Q: What surface of the target does the binder cover?

A: The target is a zinc ribbon domain-containing protein. The 64-residue helical minibinder covers a largely hydrophobic face of its helices and reaches its N-terminus and nearby loops. Structures and outcomes alike are computed rather than measured, so real binding may differ.

Q: Here is the target: MNYTIDEVKNILASKKSQICNLGISHTVLTVIQDLLEYQTPKNPLPNGTHKGFNNYCCPSCKRPLSAMCEDFQMPYCENCGQKINWNMKR

And the starting binder: MSKEEQSEFANKAAKILLQLAEGASESDLKEIREDLDEIFKIFKKNGMGKKAKAKLKELKEVLQ

A model of the two together, with the target as the first chain:
Amino acid sequence: MNYTIDEVKNILASKKSQICNLGISHTVLTVIQDLLEYQTPKNPLPNGTHKGFNNYCCPSCKRPLSAMCEDFQMPYCENCGQKINWNMKR
Amino acid sequence: MSKEEQSEFANKAAKILLQLAEGASESDLKEIREDLDEIFKIFKKNGMGKKAKAKLKELKEVLQ
Repeated sequence: MNYTIDEVKNILASKKSQICNLGISHTVLTVIQDLLEYQTPKNPLPNGTHKGFNNYCCPSCKRPLSAMCEDFQMPYCENCGQKINWNMKR
Repeated sequence: MSKEEQSEFANKAAKILLQLAEGASESDLKEIREDLDEIFKIFKKNGMGKKAKAKLKELKEVLQ
């Protein structure tokens, strides 16, 4: 069976109340929830310009996005792991 | 993360959530640990952030 990220988020929302709030089940649940959130793309925040290049910050942790990619479009924030949506208008 | 890696993460995450919701047995917990290790390999390869790393450390201590 091939699930999408959105489908897994729906499963989490529907089953969360059934999963025990104690110990390992809670820890596993919160890890999966965090990873699902980080895989949900978010637009980068503008952070001014430098020498004609637009700078951006991570929308989740607000730290500057490092230019590890050839075109300043790193797919994930190195600080928090947030997936970055670079298909912005403008 | 490639389309194949996203699908692998999603499928394993769904399996884990459903097992937890049904009341995971001891053998289920062993499978969950193995599936989580594979998920973390995917995220580590693609750039795991500080929060994810901290949660991984916590989880490894609990699951031993």

Each design edits the best binder so far, the incumbent. What does Leu59 to Phe do, in helix 3, where the leucine rests against target Thr27, Val28 and Val31?

A: It is predicted to be tolerated, and the starting design remains the incumbent. Of those partners the ring keeps only Val28, so extra bulk seems to add nothing.

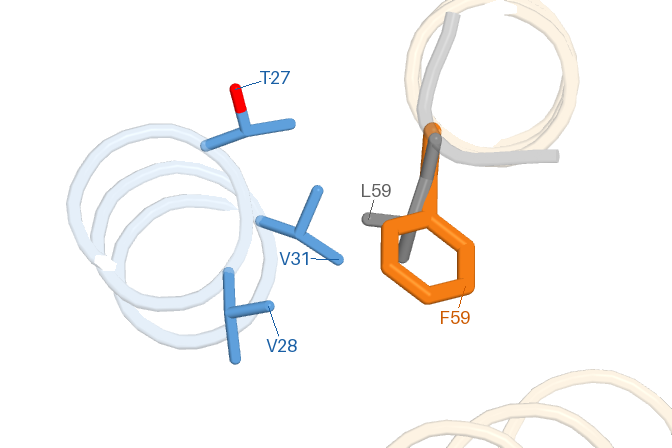
Leu59 to Phe, with the old side chain gray, the new one orange, and target Thr27, Val28 and Val31 blue. Dashes in these pictures mark polar contacts in a single prediction; the discussion ignores those that don't recur across predictions.

Q: In helix 1, binder Leu18 touches target Ile11 and Lys15, and binder Ala21 touches that lysine too. What about Leu18 to Ile with Ala21 to Arg?

A: That is a large predicted loss. The isoleucine only grazes target Tyr3, and the arginine target Gln18. Lost packing may explain it, though the edits are not separated here.

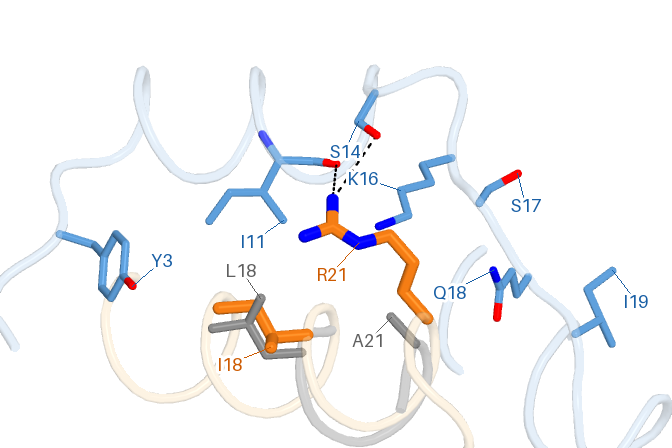
Leu18 to Ile and Ala21 to Arg, near target Tyr3, Ile11, Gln18 and Ile19.

Q: And Ala21 to Asn with Phe9 to Glu? That helix 1 ring contacts target Ile5, Leu35, Leu36 and Gln39.

A: The pair is expected to reduce affinity sharply. The binder cannot be placed reliably, so new contacts are unknown. Putting a charge among mostly hydrophobic neighbours is a plausible cost.

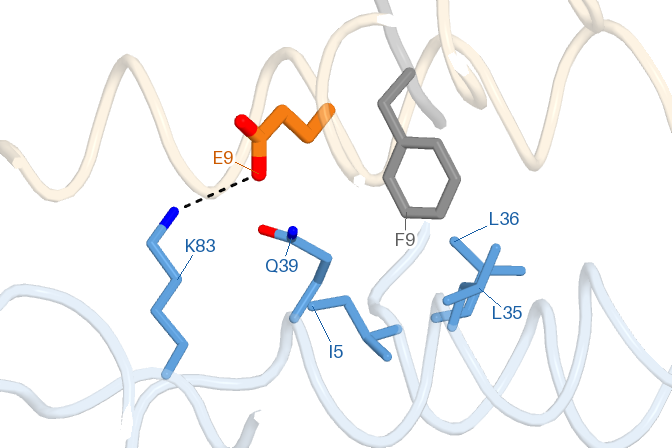
Phe9 to Glu, with target Ile5, Leu35, Leu36 and Gln39.

Q: What about Ala13 to Leu with Val62 to Leu? The helix 1 alanine brushes target Val8 and Ile32, while the helix 3 valine meets target Ile24.

A: The modelled interaction gets stronger, and both edits enter the incumbent. Binder Leu13 reaches target Leu36, and binder Leu62 lies against target Thr27 and Val28. The longer hydrophobic side chains probably fill space better, but neither can take sole credit.

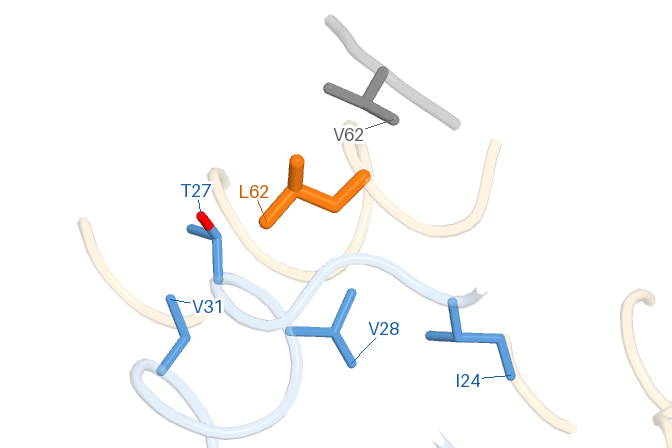
Val62 to Leu, with target Ile24, Thr27, Val28 and Val31.

Q: How does Leu18 to Ile fare with Glu22 to Ser? The leucine contacts target Ile11, and the glutamate skims target Gln18 and Leu22.

A: Predicted affinity hardly moves, so neither is kept. The isoleucine lightly touches target Tyr3 and Ile11, and the serine has no consistent partner. This suggests that arginine at binder position 21 drives the earlier loss.

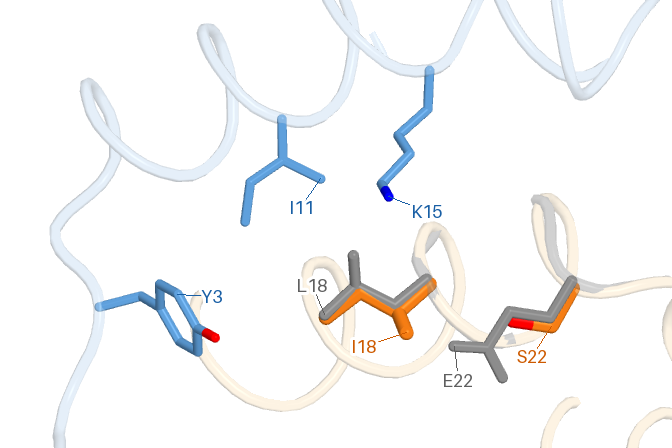
Leu18 to Ile and Glu22 to Ser, with target Tyr3, Ile11 and Lys15.

Q: Next is Ala21 to Ser with Lys51 to Asn. The alanine now nestles against target Lys15, Gln18 and Ile19, with a backbone hydrogen bond to Gln18. The helix 3 lysine touches target Cys80.

A: The predicted effect is neutral, and the incumbent stands. Serine preserves the alanine's contacts, probably because it is nearly as small. The asparagine retains target Cys80 and bonds to target Asn79, backbone to backbone.

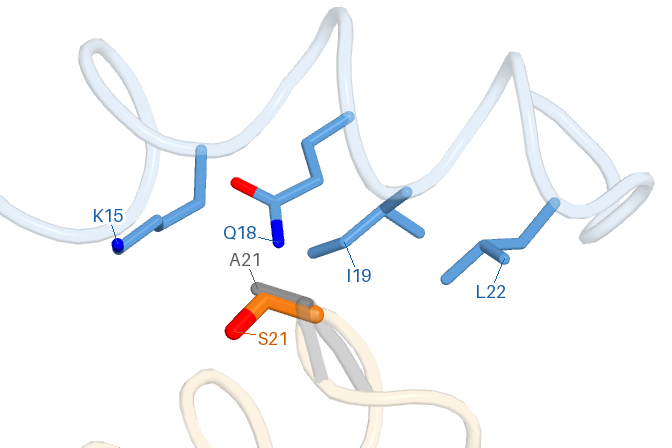
Ala21 to Ser, beside target Lys15, Gln18, Ile19 and Leu22.

Q: Binder Asn11, in helix 1, hydrogen-bonds to target Asn2 and the backbone of target Met1 and Tyr3. What follows from Asn11 to Val, plus Leu62 to His against target Thr27 and Val28?

A: This design is predicted to be severely damaging, and no dependable arrangement emerges. Valine cannot supply an amide's hydrogen bonds, and histidine is more polar than leucine. Either could be responsible.

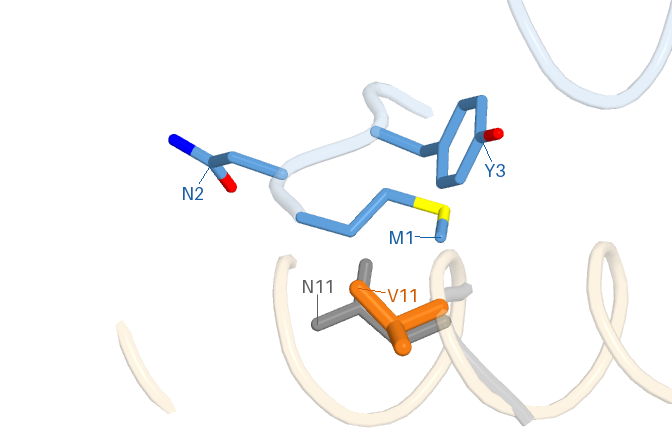
Asn11 to Val, with target Met1, Asn2 and Tyr3.

Q: What does Leu18 to Asp do alone, given the leucine's contact with target Ile11?

A: Affinity is expected to stay about level, and leucine remains. The aspartate forms a salt bridge with target Lys15, which may offset the lost hydrophobic contact.

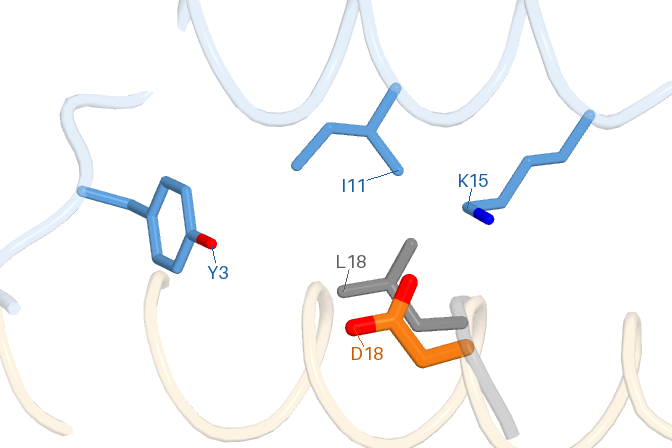
Leu18 to Asp, with target Tyr3, Ile11 and Lys15.

Q: And Ala21 to Met, against target Lys15, Gln18 and Ile19, with Lys51 to Glu, against target Cys80?

A: The modelled interaction gets weaker. The glutamate adds hydrogen bonds to target Asn79, but the methionine loses the backbone bond to target Gln18, and binder Leu18 and Leu20 lose packing. A long side chain may push this end of helix 1 away.

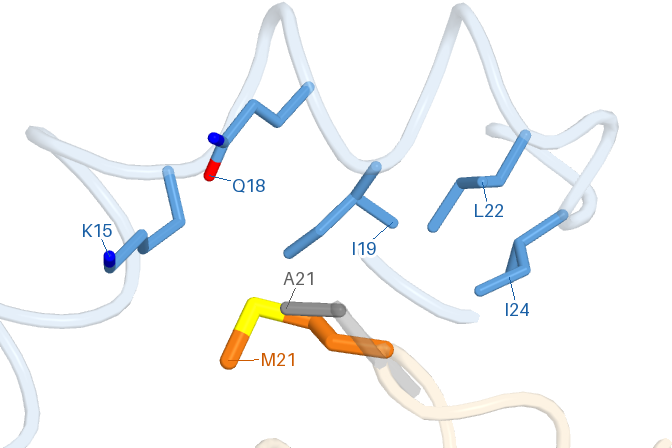
Ala21 to Met, among target Lys15, Gln18, Ile19, Leu22 and Ile24.

Q: In the binder's loops, Met1 touches target Gln39 and Tyr76, and Gly49 skims target Cys77 through Gly81. What of Met1 to Leu with Gly49 to Ala?

A: The pair is predicted to be tolerated, without displacing the incumbent. The leucine keeps target Tyr76 and the alanine meets target Cys80, while binder Ala52 loses its contacts with target Tyr38 and Cys80. These changes may cancel.

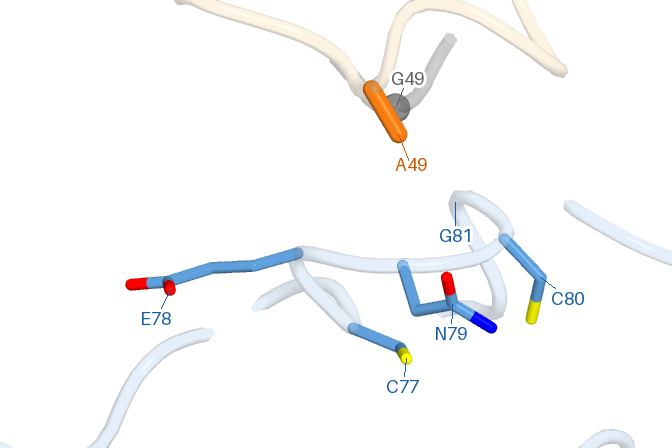
Gly49 to Ala, alongside target Cys77 through Gly81.

Q: How about Ser7 to Arg in helix 1, where the serine hydrogen-bonds to target Asn2?

A: There is no clear predicted gain or loss, so serine stays. Arginine also bonds to that asparagine and leans against it, apparently doing much the same job.

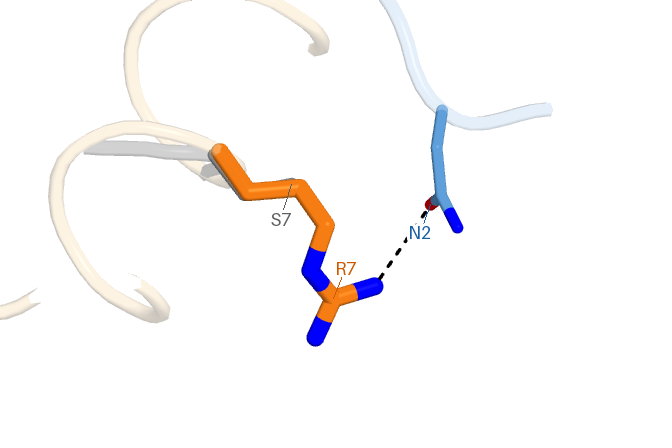
Ser7 to Arg, next to target Asn2.

Q: What happens with Phe43 to Tyr and Lys51 to Glu? The helix 2 ring rests on target Leu35, and the lysine on target Cys80.

A: Together they are expected to enhance affinity, and both are carried forward. The tyrosine hydrogen-bonds to target Gln39, while the glutamate keeps the Cys80 contact. The hydroxyl may help, as may less positive charge near target Arg63, but their shares are unresolved.

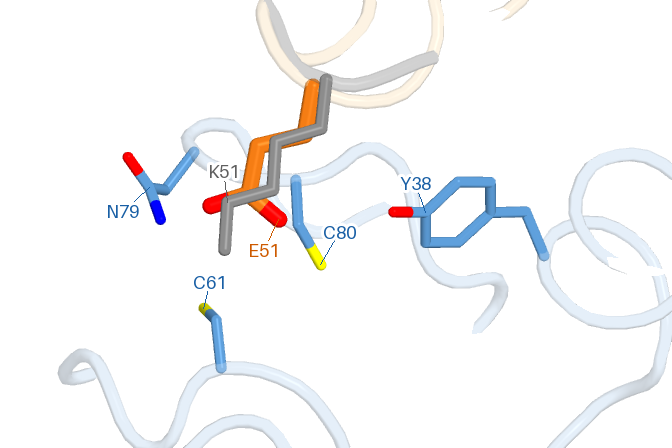
Lys51 to Glu, with target Tyr38, Cys61, Asn79 and Cys80.

Q: Then comes Ala21 to Lys with Lys50 to Leu. The alanine still meets target Lys15, Gln18 and Ile19, and binder Lys50 shares a backbone hydrogen bond with target Asn79.

A: The predicted effect is negative. The leucine preserves that bond, but the new lysine loses target Ile19, and binder Leu18 leaves target Ile11. Bulk at position 21 again looks unhelpful, perhaps compounded by repulsion from target Lys15.

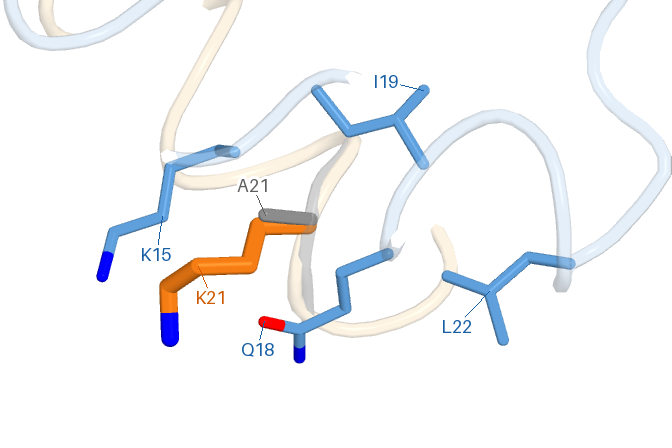
Ala21 to Lys, with target Lys15, Gln18, Ile19 and Leu22.

Q: What about Ala14 to Leu with Gly23 to Tyr? The helix 1 alanine sits against target Tyr3, and the loop glycine just reaches target Leu22.

A: The modelled interaction gets much weaker. The leucine touches target Met1, Tyr3, Val8 and Ile11, while the new tyrosine finds no lasting partner. Binder Phe9 loses target Ile5, and binder Gln6 loses target Lys83. Despite its added contacts, the leucine may wedge helix 1 out of position, though replacing a flexible glycine could also matter.

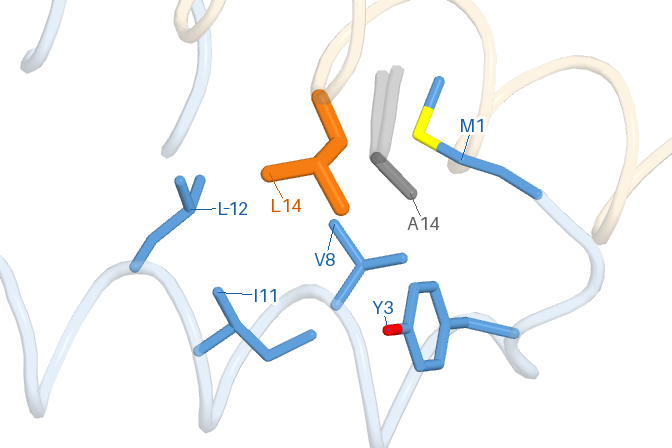
Ala14 to Leu, among target Met1, Tyr3, Val8, Ile11 and Leu12.

Q: And Phe9 to His with Leu20 to Met? The ring currently contacts target Ile5, Leu35 and Gln39, and the helix 1 leucine contacts target Ile19 and Ile24.

A: A large loss is predicted. Histidine hydrogen-bonds to target Gln39 but gives up the hydrophobic partners, and methionine shifts to target Val28. Both designs with a polar residue at binder position 9 fare badly, suggesting a need for hydrophobic packing, although each carries another edit.

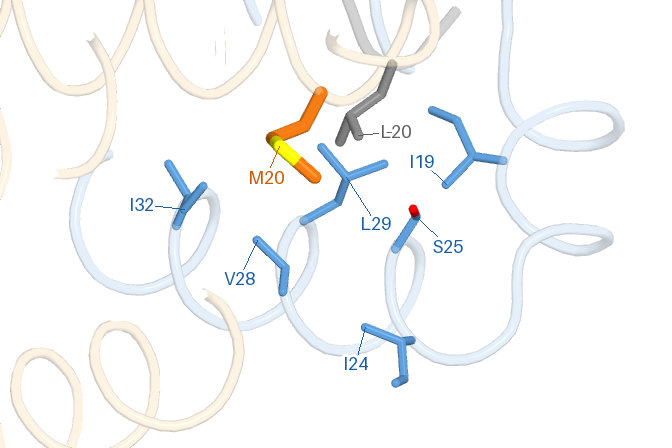
Leu20 to Met, near target Ile19, Ile24 and Val28.

Q: Binder Gln6, early in helix 1, hydrogen-bonds to target Lys83. What does Gln6 to Glu do?

A: It is predicted to be advantageous and joins the incumbent. Glutamate makes a salt bridge with target Lys83 and a hydrogen bond to target Tyr76, probably helping by adding a complementary charge in a similar shape. Binder Tyr43 loses its bond to target Gln39, so that bond appears dispensable.

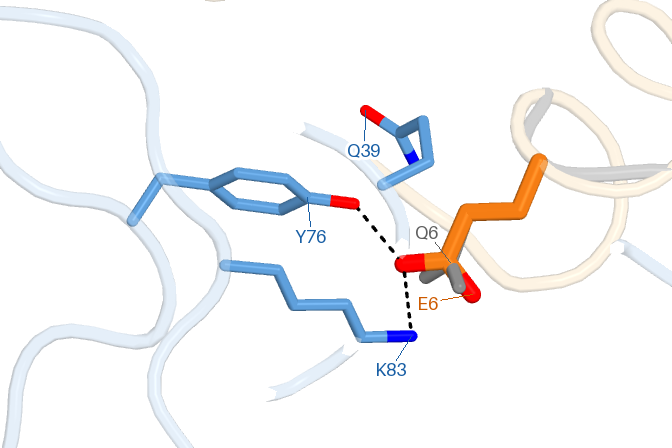
Gln6 to Glu, with target Gln39, Tyr76 and Lys83.

Q: What about Ala52 to Met in helix 3? The alanine touches target Tyr38 and shares a backbone hydrogen bond with target Cys80.

A: This edit is expected to reduce affinity. Methionine keeps target Tyr38 and reaches target Leu35, but the backbone bond disappears and binder Lys55 loses its own contact with Leu35. A small residue probably lets the backbones approach.

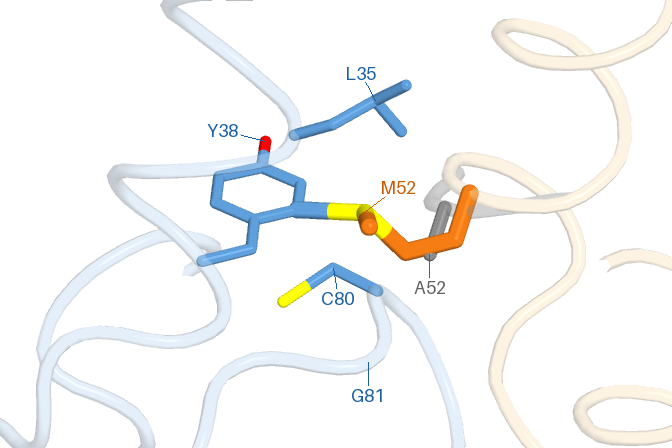
Ala52 to Met, with target Leu35, Tyr38, Cys80 and Gly81.

Q: And Glu6 to Gln with Leu62 to Ala? The glutamate engages target Tyr76 and Lys83, and the leucine target Thr27 and Val28.

A: The result is a predicted loss. Glutamine retains only a hydrogen bond to target Lys83, and alanine scarcely reaches target Val28. Undoing the salt bridge likely contributes, and reduced packing may add to it.

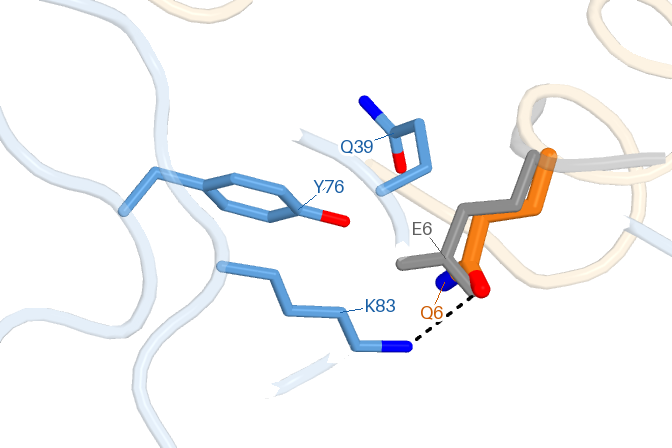
Glu6 to Gln, with target Gln39, Tyr76 and Lys83.

Q: Which design is best overall?

A: The incumbent carrying Gln6 to Glu, Ala13 to Leu, Phe43 to Tyr, Lys51 to Glu and Val62 to Leu. It shows a large predicted gain over the start, with a confidently modelled interface.

Its sequence is: MSKEEESEFANKLAKILLQLAEGASESDLKEIREDLDEIFKIYKKNGMGKEAKAKLKELKELLQ

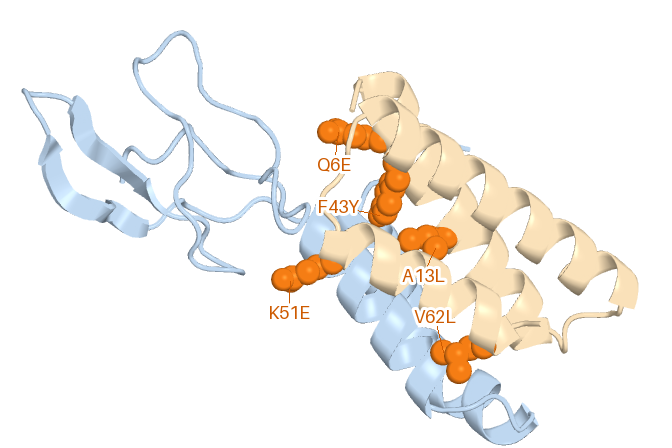
The whole final complex, with the target pale blue, the binder pale orange and side chains that differ from the start as orange spheres.

Q: So what does this target want from a binder?

A: The predictions favor hydrophobic side chains along the target's helices: binder Phe9 against target Ile5 and Leu35, binder Leu13 against target Leu36, and binder Leu62 against target Thr27 and Val28. The evidence for each comes from paired edits. Binder Leu17, Leu20 and Leu59 extend that surface.

Around it, they favor specific polar partners, most clearly binder Glu6 opposite target Lys83. Binder Asn11 appears to suit the target's N-terminal backbone, and binder Tyr43 and Glu51 are favored as a pair.

They also favor small residues where the chains come close: alanine at binder position 52, alanine or serine at 21, and probably alanine at 14. Binder positions 7 and 18 look more permissive. The changes to avoid, by these predictions, are bulk at the close approaches, polar replacements for binder Phe9, and loss of the negative charge at binder position 6.